Q: What is the target, and where does the binder sit on it?

A: The target is a radical SAM family protein from Actinophytocola oryzae, possibly just one domain of it. The site comprises an exposed strand, a neighbouring helix and the loops around them. Every structure and binding effect described here is predicted by computation, not measured.

Q: Here is the target sequence: MRNLSALGVRSIKLSGGEPTVRGDLPEIIHTIHDHGMHTVTTTNGIRIRPAVLDATERCGAEFKFSIHRPDRTNDDVLGIRSFDLIRANMATCVERGIRFGINSVVTADVTQLMAPMARFASVHGARKISFIP

And here is the starting design, a 70-residue minibinder: QRYPLSREVAEAWAREGLGPIAIVELEPRPGVIRVTAYMRDESIPPRSGDIPTEEFSNAALIEVLRRLAQ

Predicted starting complex, target first:
């Protein structure tokens, strides 16, 4: 598979707060696409409105989900019961052909969590996973 | 249990010999897992190595990362 950067396509990373709650996010994604650029939306992955999914799919954009543990103990890291919702949204992306990656903030047990998280990413169809200390 | 402070994580990272590395990225490719290390010193380009998919483990990953940190 070819990297869009290798083809000269620039990427815009949307982050800061939770981009998916913006009412104008679908229009932003379309605008970036119309200028020949690629959108990567960073999100907690908990609630993604249908209009955001539609725009992401149509524009060939992708998500980057923030997930830190490979099971429901992820809820303890985030402080909110969300793991099943995040998995459901990953499954929706796979079903719709929407590409996504995972960002994981590594804990003090860094050497013990990277492989389990990488297996989790693979099982759920993520194209890549990034570990940030 | 509270999320560990980033300083504590950075110290654990350094104890494993990974101190020069800021970000680790893993990408499946045919037959391998590509490991990319983005260096703390932004003047150093990212470094990569591959681990055969059938050999992927925590130990294999740490060994590759230690080499990339050199």
């Amino acid at each position: 598979m070819r990297n869009l950067s290798a083809l000269g396509v620039r990427s815009i990373k949307l982050s800061g707060g939770e981009p998916t709650v913006r009412g104008d996010l679908p229009e932003i994604i379309h605008t970036i696409h119309d200028h020949g650029m690629h959108t990567v939306t960073t999100t907690n992955g908990i609630r993604i409105r249908p209009a955001v999914l539609d725009a992401t799919e149509r524009c060939g954009a992708e998500f980057k989900f923030s997930i830190h543990r490979p099971d429901r103990t992820n809820d303890d890291v985030l402080g909110i019961r969300s793991f099943d919702l995040i998995r459901a949204n990953m499954a929706t992306c796979v079903e719709r052909g929407i590409r996504f990656g995972i960002n994981s903030v590594v804990t003090a047990d860094v050497t013990q969590l990277m492989a389990p998280m990488a297996r989790f990413a693979s099982v759920h169809g993520a194209r890549k996973i990034s570990f940030i200390p | 249990q509270r999320y560990p402070l980033s300083r504590e994580v950075a110290e654990a990272w350094a104890r494993e010999g990974l101190g020069p590395i800021a970000i680790v990225e893993l990408e499946p490719r045919p037959g391998v897992i590509r490991v990319t290390a983005y260096m703390r010193d932004e003047s150093i380009p990212p470094r990569s190595g591959d681990i055969p998919t059938e050999e992927f483990s925590n130990a294999a990953l740490i060994e590759v990362l230690r080499r990339l940190a050199q």

How do they fit together?

A: Binder V24 and L26 pair their backbones with target F131 and I129, while binder E25 reaches target K128 and S130. The binder's first helix lies along the target loop from V106 to T111, and its second helix meets target M114 and A115. Any residue numbered above 70 belongs to the target.

Q: Call the best design so far the parent, and compare each candidate with it. What happens with E16→H/G19→D?

A: The modelled interface improves, and both edits enter the parent. In the first helix, histidine rests against target T111 as glutamate did, and binder N58 gains a contact with that threonine. Position 19, in a loop, has no consistent contact before or after. Since the edits come together, neither can take the credit alone.

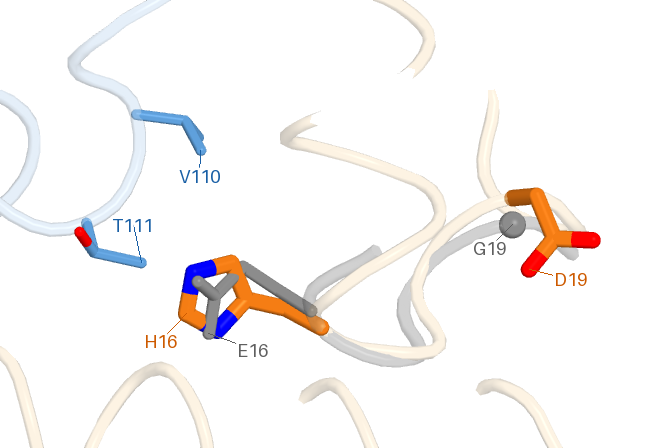
E16→H/G19→D near target V110 and T111, with old side chains in gray, new ones in orange and target residues in blue. Here and below, any dashes link polar atoms that lie close in one sampled model; the discussion ignores those that don't recur across predictions.

Q: What about L61→K, in the second helix?

A: It is predicted to be severely damaging, so leucine stays. L61 lies against target M114, whereas the lysine candidate cannot be placed reliably on the target. A likely reason is the cost of putting a charge into a hydrophobic contact.

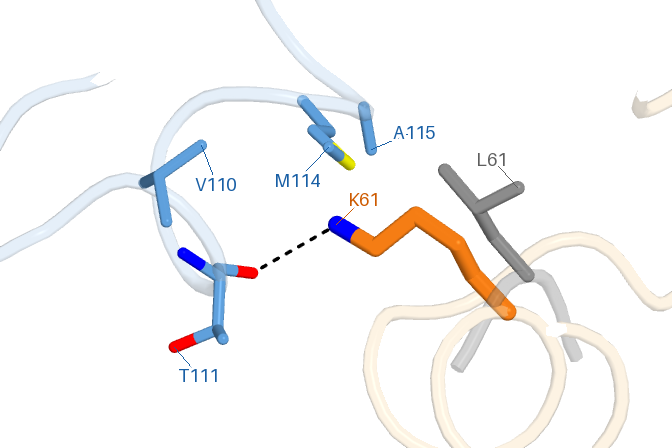
L61→K with target V110, T111, M114 and A115.

Q: And E8→P, in the first helix?

A: The edit is predicted to be tolerated, but is not carried forward. Both residues only graze target A108, and a new contact between binder L5 and target P133 brings no clear gain. Proline often disrupts helices, yet no penalty is apparent here.

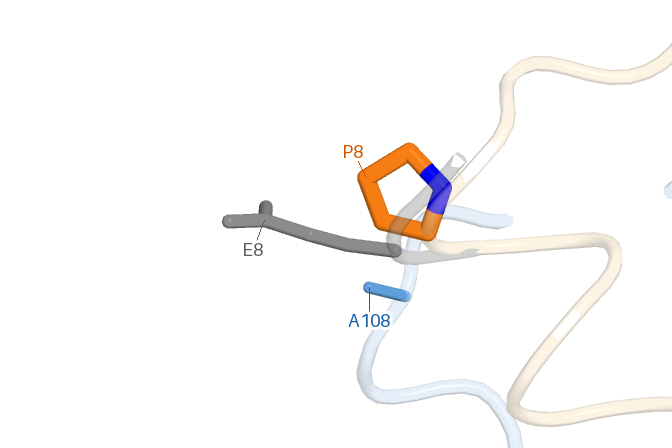
E8→P beside target A108.

Q: How does P4→D fare?

A: This candidate is predicted to bind more weakly and is dropped. Neither the parent's proline nor the aspartate holds a lasting contact with the target, so contacts don't explain the result. Proline's rigidity may help shape this binder loop.

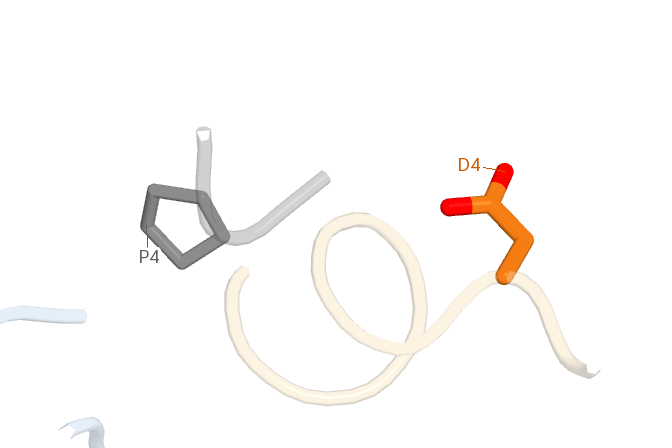
P4→D, with the old binder overlaid on the new pose and no target residue near enough to draw.

Q: What does N58→G do in the second helix?

A: It is predicted to impair binding, and N58 remains. Asparagine hydrogen-bonds to the backbone of target T111 and A115 and fits against both, as well as Q112. Glycine merely brushes A115. Losing that polar anchor probably outweighs a new contact between binder Y3 and target P133.

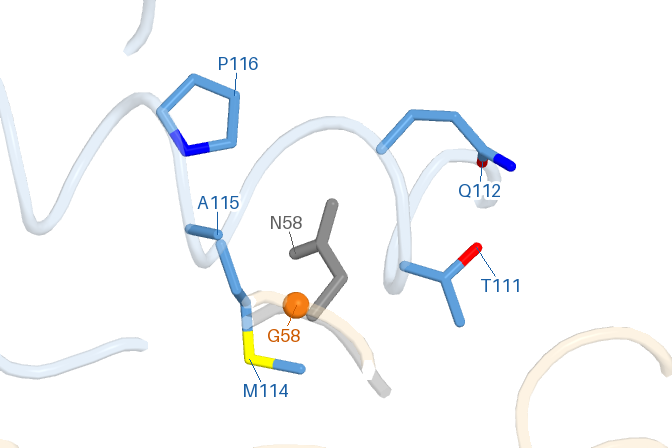
N58→G with target T111, Q112, M114, A115 and P116.

Q: Back at position 8, what about E8→R?

A: It is predicted to be neutral, leaving the parent unchanged. The faint contact with target A108 disappears, while binder N58 gains a hydrogen bond to the backbone of target Q112. Glutamate, proline and arginine fare alike, suggesting that this position contributes little.

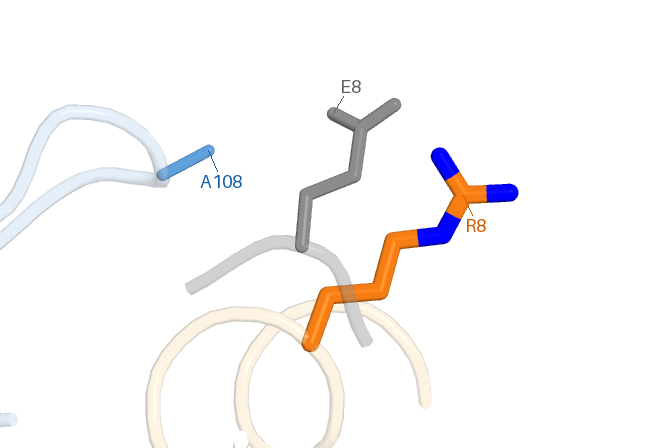
E8→R beside target A108.

Q: What comes of E25→D, on the pairing strand?

A: The modelled interface holds about level, and the parent keeps E25. Aspartate gives up the packing against target K128 but preserves the salt bridge to it and the hydrogen bond to S130. The carboxylate seems to matter more than side-chain length.

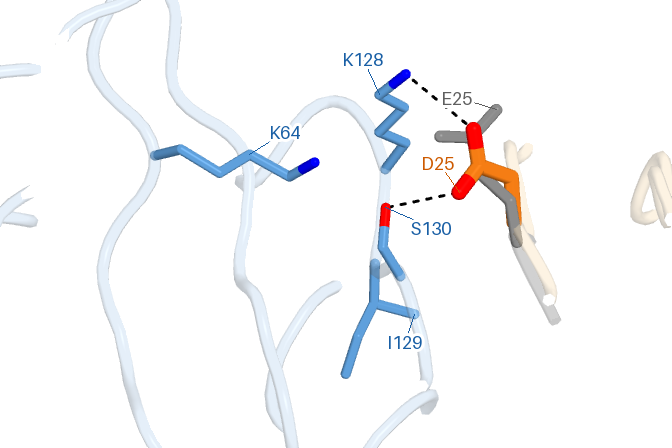
E25→D with target K64, K128, I129 and S130.

Q: And I23→L/V24→Y, on the same strand?

A: The modelled interface deteriorates sharply, so neither edit is kept. Position 23 stays in marginal contact. Tyrosine retains the backbone bond and packing with target F131 and also reaches M114, while binder E25 and I62 gain contacts too. None of this explains the loss. The large ring may crowd the interface, but its effect cannot be separated from the leucine's.

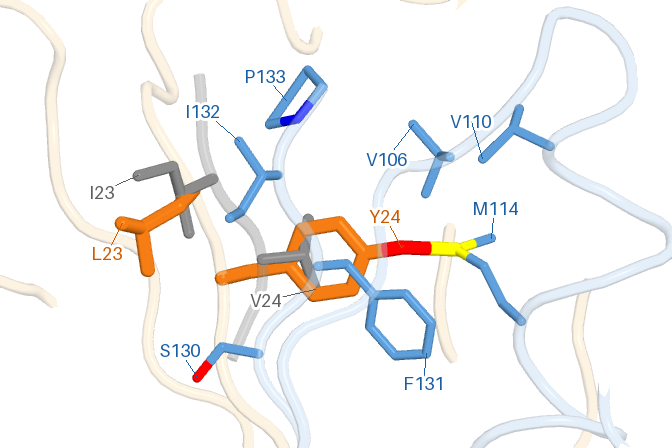
I23→L/V24→Y with target M114, S130, F131, I132 and P133.

Q: What about F56→L, in the loop before the second helix?

A: This candidate is predicted to bind more tightly and becomes the parent. Phenylalanine lies against target A115 and A118; leucine keeps A115 and makes a backbone hydrogen bond to R119. Binder I23 now meets target I132, binder P28 meets S122, and binder N58 trades packing against A115 for a bond to the Q112 backbone. The smaller side chain may let the binder settle differently.

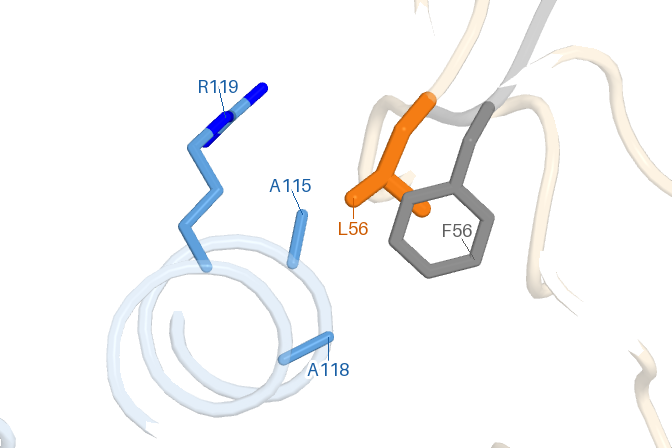
F56→L with target A115, A118 and R119.

Q: How does I62→Y turn out, in the second helix?

A: It is predicted to be deleterious and is set aside. Isoleucine contacts target T111 and M114, while tyrosine only skims T111. Binder N58 also loses a hydrogen bond to the M114 backbone. The ring apparently fits this spot less well than a compact aliphatic group.

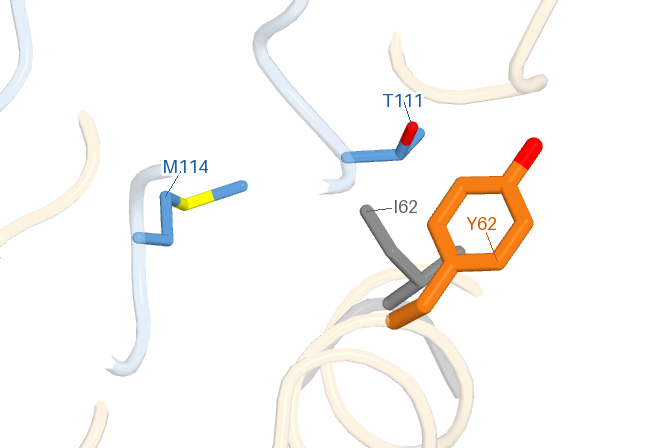
I62→Y with target T111 and M114.

Q: What does V24→I do?

A: It is predicted to be tolerated, with no gain, so valine stays. Isoleucine keeps the backbone bond and packing with target F131 and adds M114. There seems to be room for a little more bulk, though an extra contact need not mean a better design.

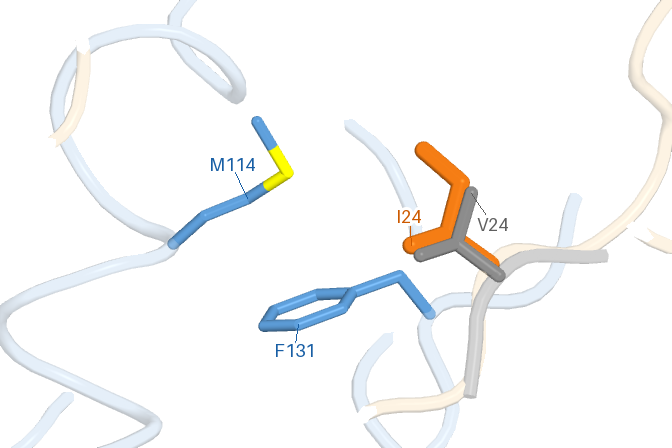
V24→I with target M114 and F131.

Q: And E25→F?

A: The candidate is predicted to bind far more weakly and is discarded. Phenylalanine leans on target S130, but the hydrogen bond to it and the salt bridge with K128 are gone. Binder A12 and I23 also lose contacts, although V9 gains one. Together with the tolerated aspartate, this suggests that the lysine and serine need an acidic partner.

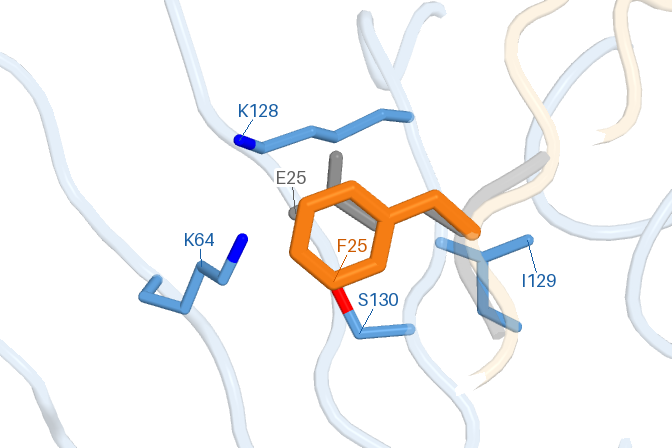
E25→F with target K64, K128, I129 and S130.

Q: What happens with H16→T?

A: The edit is predicted to be neutral, and histidine remains. Threonine makes only glancing contact with target T111, so histidine's closer packing there appears dispensable.

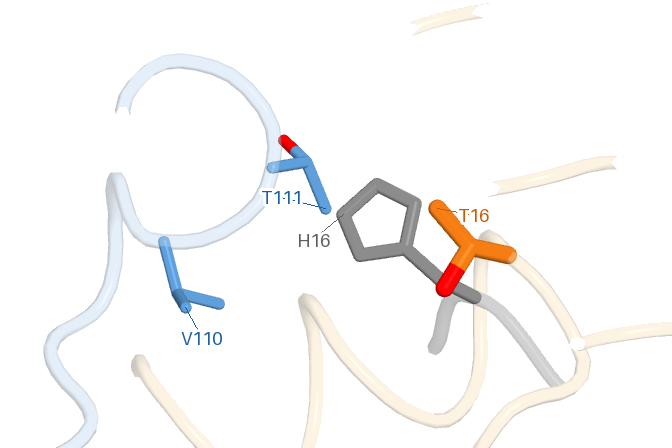
H16→T with target V110 and T111.

Q: What about A22→D, on the pairing strand?

A: The modelled interface neither improves nor deteriorates appreciably, so the parent stands. Both residues sit at the fringe of target F131 and P133, where a charge can probably stay in water. Binder P28 loses its contact with target S122 at no evident cost.

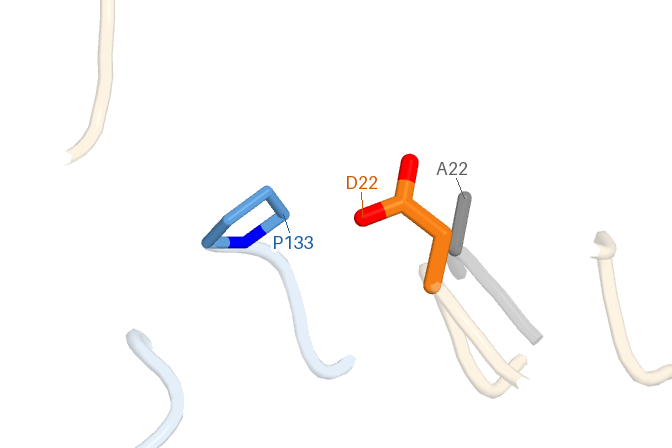
A22→D beside target P133.

Q: How does R2→P/L56→F compare?

A: The pair is predicted to impair binding and is not adopted. Position 2, in a loop, has no stable target contact either way. Phenylalanine regains target A118 but loses the backbone bond to R119. Binder I23, P28 and L61 shed contacts while W13 and N58 gain them. This agrees with the earlier preference for leucine, though the proline may contribute.

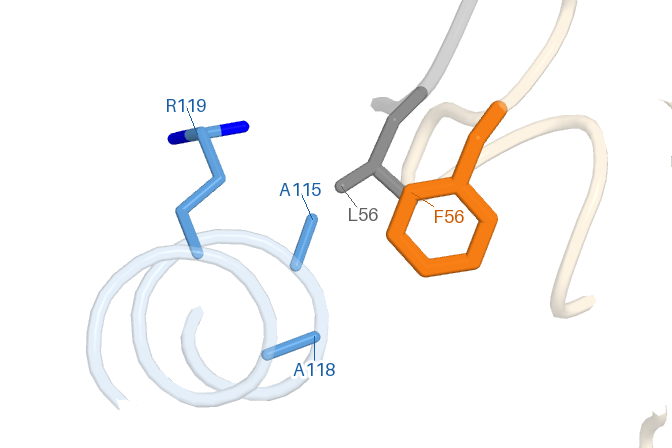
L56→F with target A115, A118 and R119.

Q: And H16→F/I62→E?

A: Together they are predicted to be damaging, and both are dropped. Phenylalanine keeps position 16 against target T111. Glutamate at 62 loses M114 and scarcely reaches T111, and binder N58 again loses its bond to the M114 backbone. The resemblance to I62→Y points toward position 62 without isolating it.

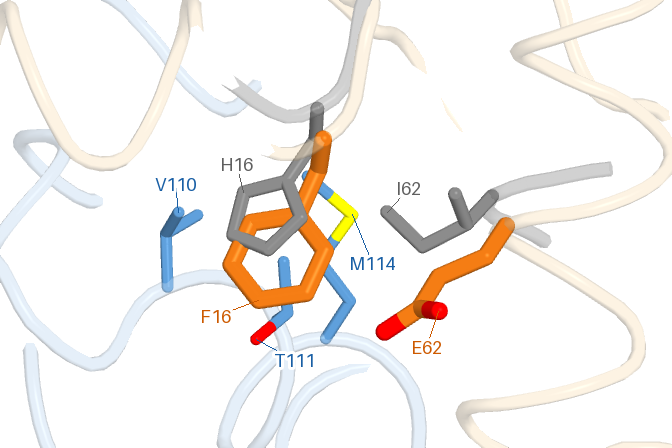
H16→F/I62→E with target V110, T111 and M114.

Q: What does L56→P do?

A: It is predicted to be tolerated, though the parent keeps leucine. Proline only brushes target A115 and lacks the bond to R119. Binder N58 regains packing against A115, and binder P28 loses S122. The R119 bond therefore seems inessential, and leucine's advantage over phenylalanine may lie in its smaller size.

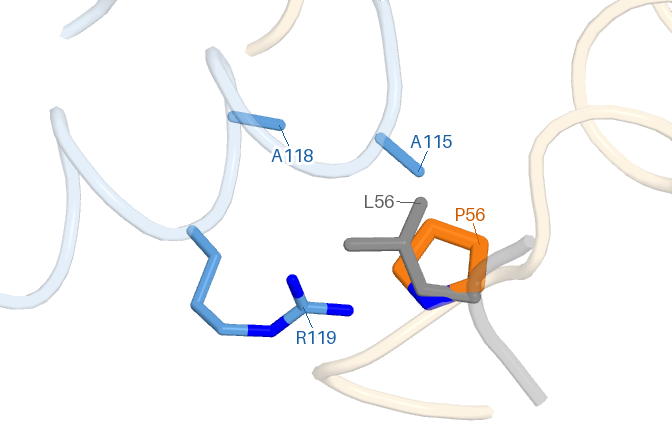
L56→P with target A115, A118 and R119.

Q: What about V9→L/I23→L, in the first helix and the strand?

A: The modelled interface deteriorates, and neither edit is kept. Position 9 still meets target V106 and T107, and position 23 still meets I132. The losses lie elsewhere: binder A12 leaves target A108, binder W13 leaves V106, and binder N58 loses its bond to the T111 backbone. A longer side chain at 9 might nudge the helix away, but either edit could be responsible.

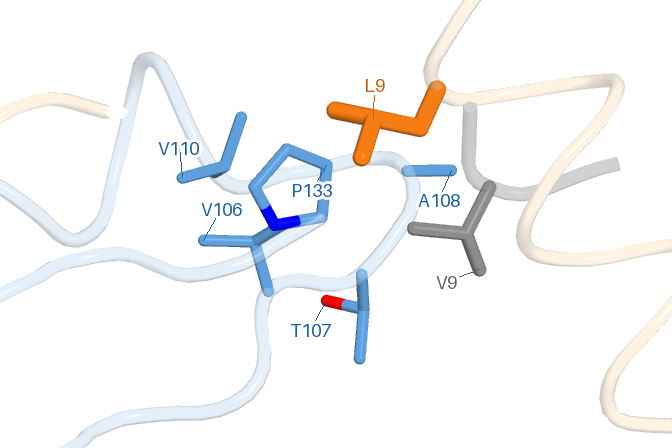
V9→L with target V106, T107, A108, V110 and P133.

Q: How does P28→F fare, farther along the strand?

A: It is predicted to be beneficial, and this candidate becomes the parent. Proline contacts only target S122. Phenylalanine nestles between A118, A121 and S122 on the target helix and R127, K128 and I129 opposite, and its backbone hydrogen-bonds to that of R127. The ring plausibly fills a groove, while the backbone NH that proline lacks may extend the strand pairing.

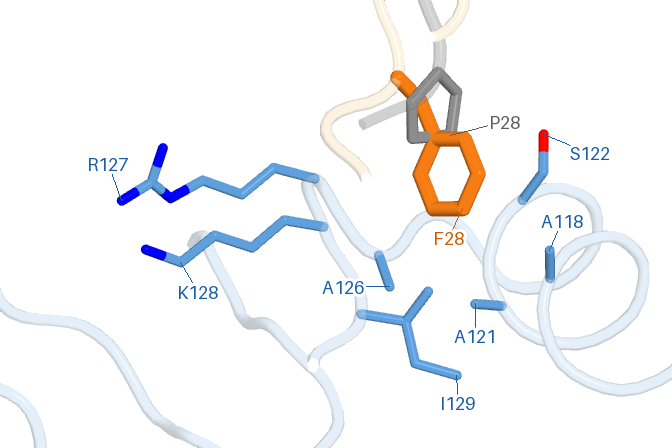
P28→F with target A118, A121, S122, R127, K128 and I129.

Q: Which design is best overall?

A: The one carrying E16→H/G19→D/P28→F/F56→L. It is predicted to bind far more tightly than the starting design, and its interface is modelled with confidence.

Its sequence is: QRYPLSREVAEAWARHGLDPIAIVELEFRPGVIRVTAYMRDESIPPRSGDIPTEELSNAALIEVLRRLAQ

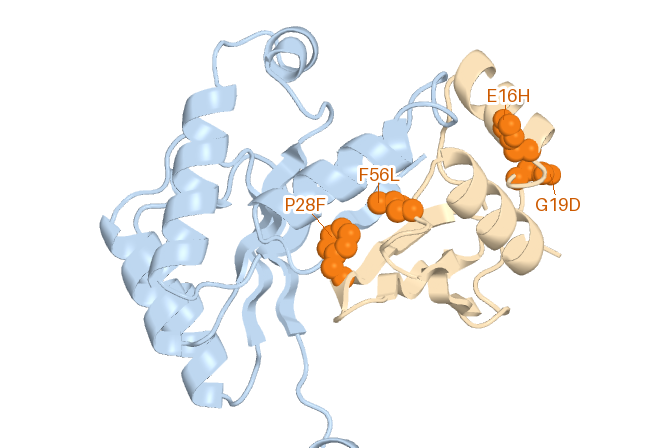
The final complex, with the target in pale blue, the binder in pale orange and side chains that differ from the start as orange spheres.

Q: So what does this target want from a binder?

A: The predictions favor a strand whose positions 24, 26 and 28 pair with target F131, I129 and R127. Along it they favor valine or isoleucine at 24, an acid at 25 for target K128 and S130, and phenylalanine at 28 between the target's helix and strand.

In and near the binder's second helix, they favor aliphatic L61 and I62 against target M114, asparagine at 58 to bond with the target backbone, and leucine or proline over phenylalanine at 56. Binder V9, A12, W13, L26 and L65 supply further hydrophobic contact, though none is varied alone. Positions 8, 16 and 22 tolerate the single edits tried.

The predictions argue against a charge at 61, tyrosine at 62, glycine at 58, phenylalanine at 25 and aspartate at 4. Glutamate at 62, tyrosine at 24 and leucine at 9 or 23 also call for caution, although the evidence against them comes only from paired edits.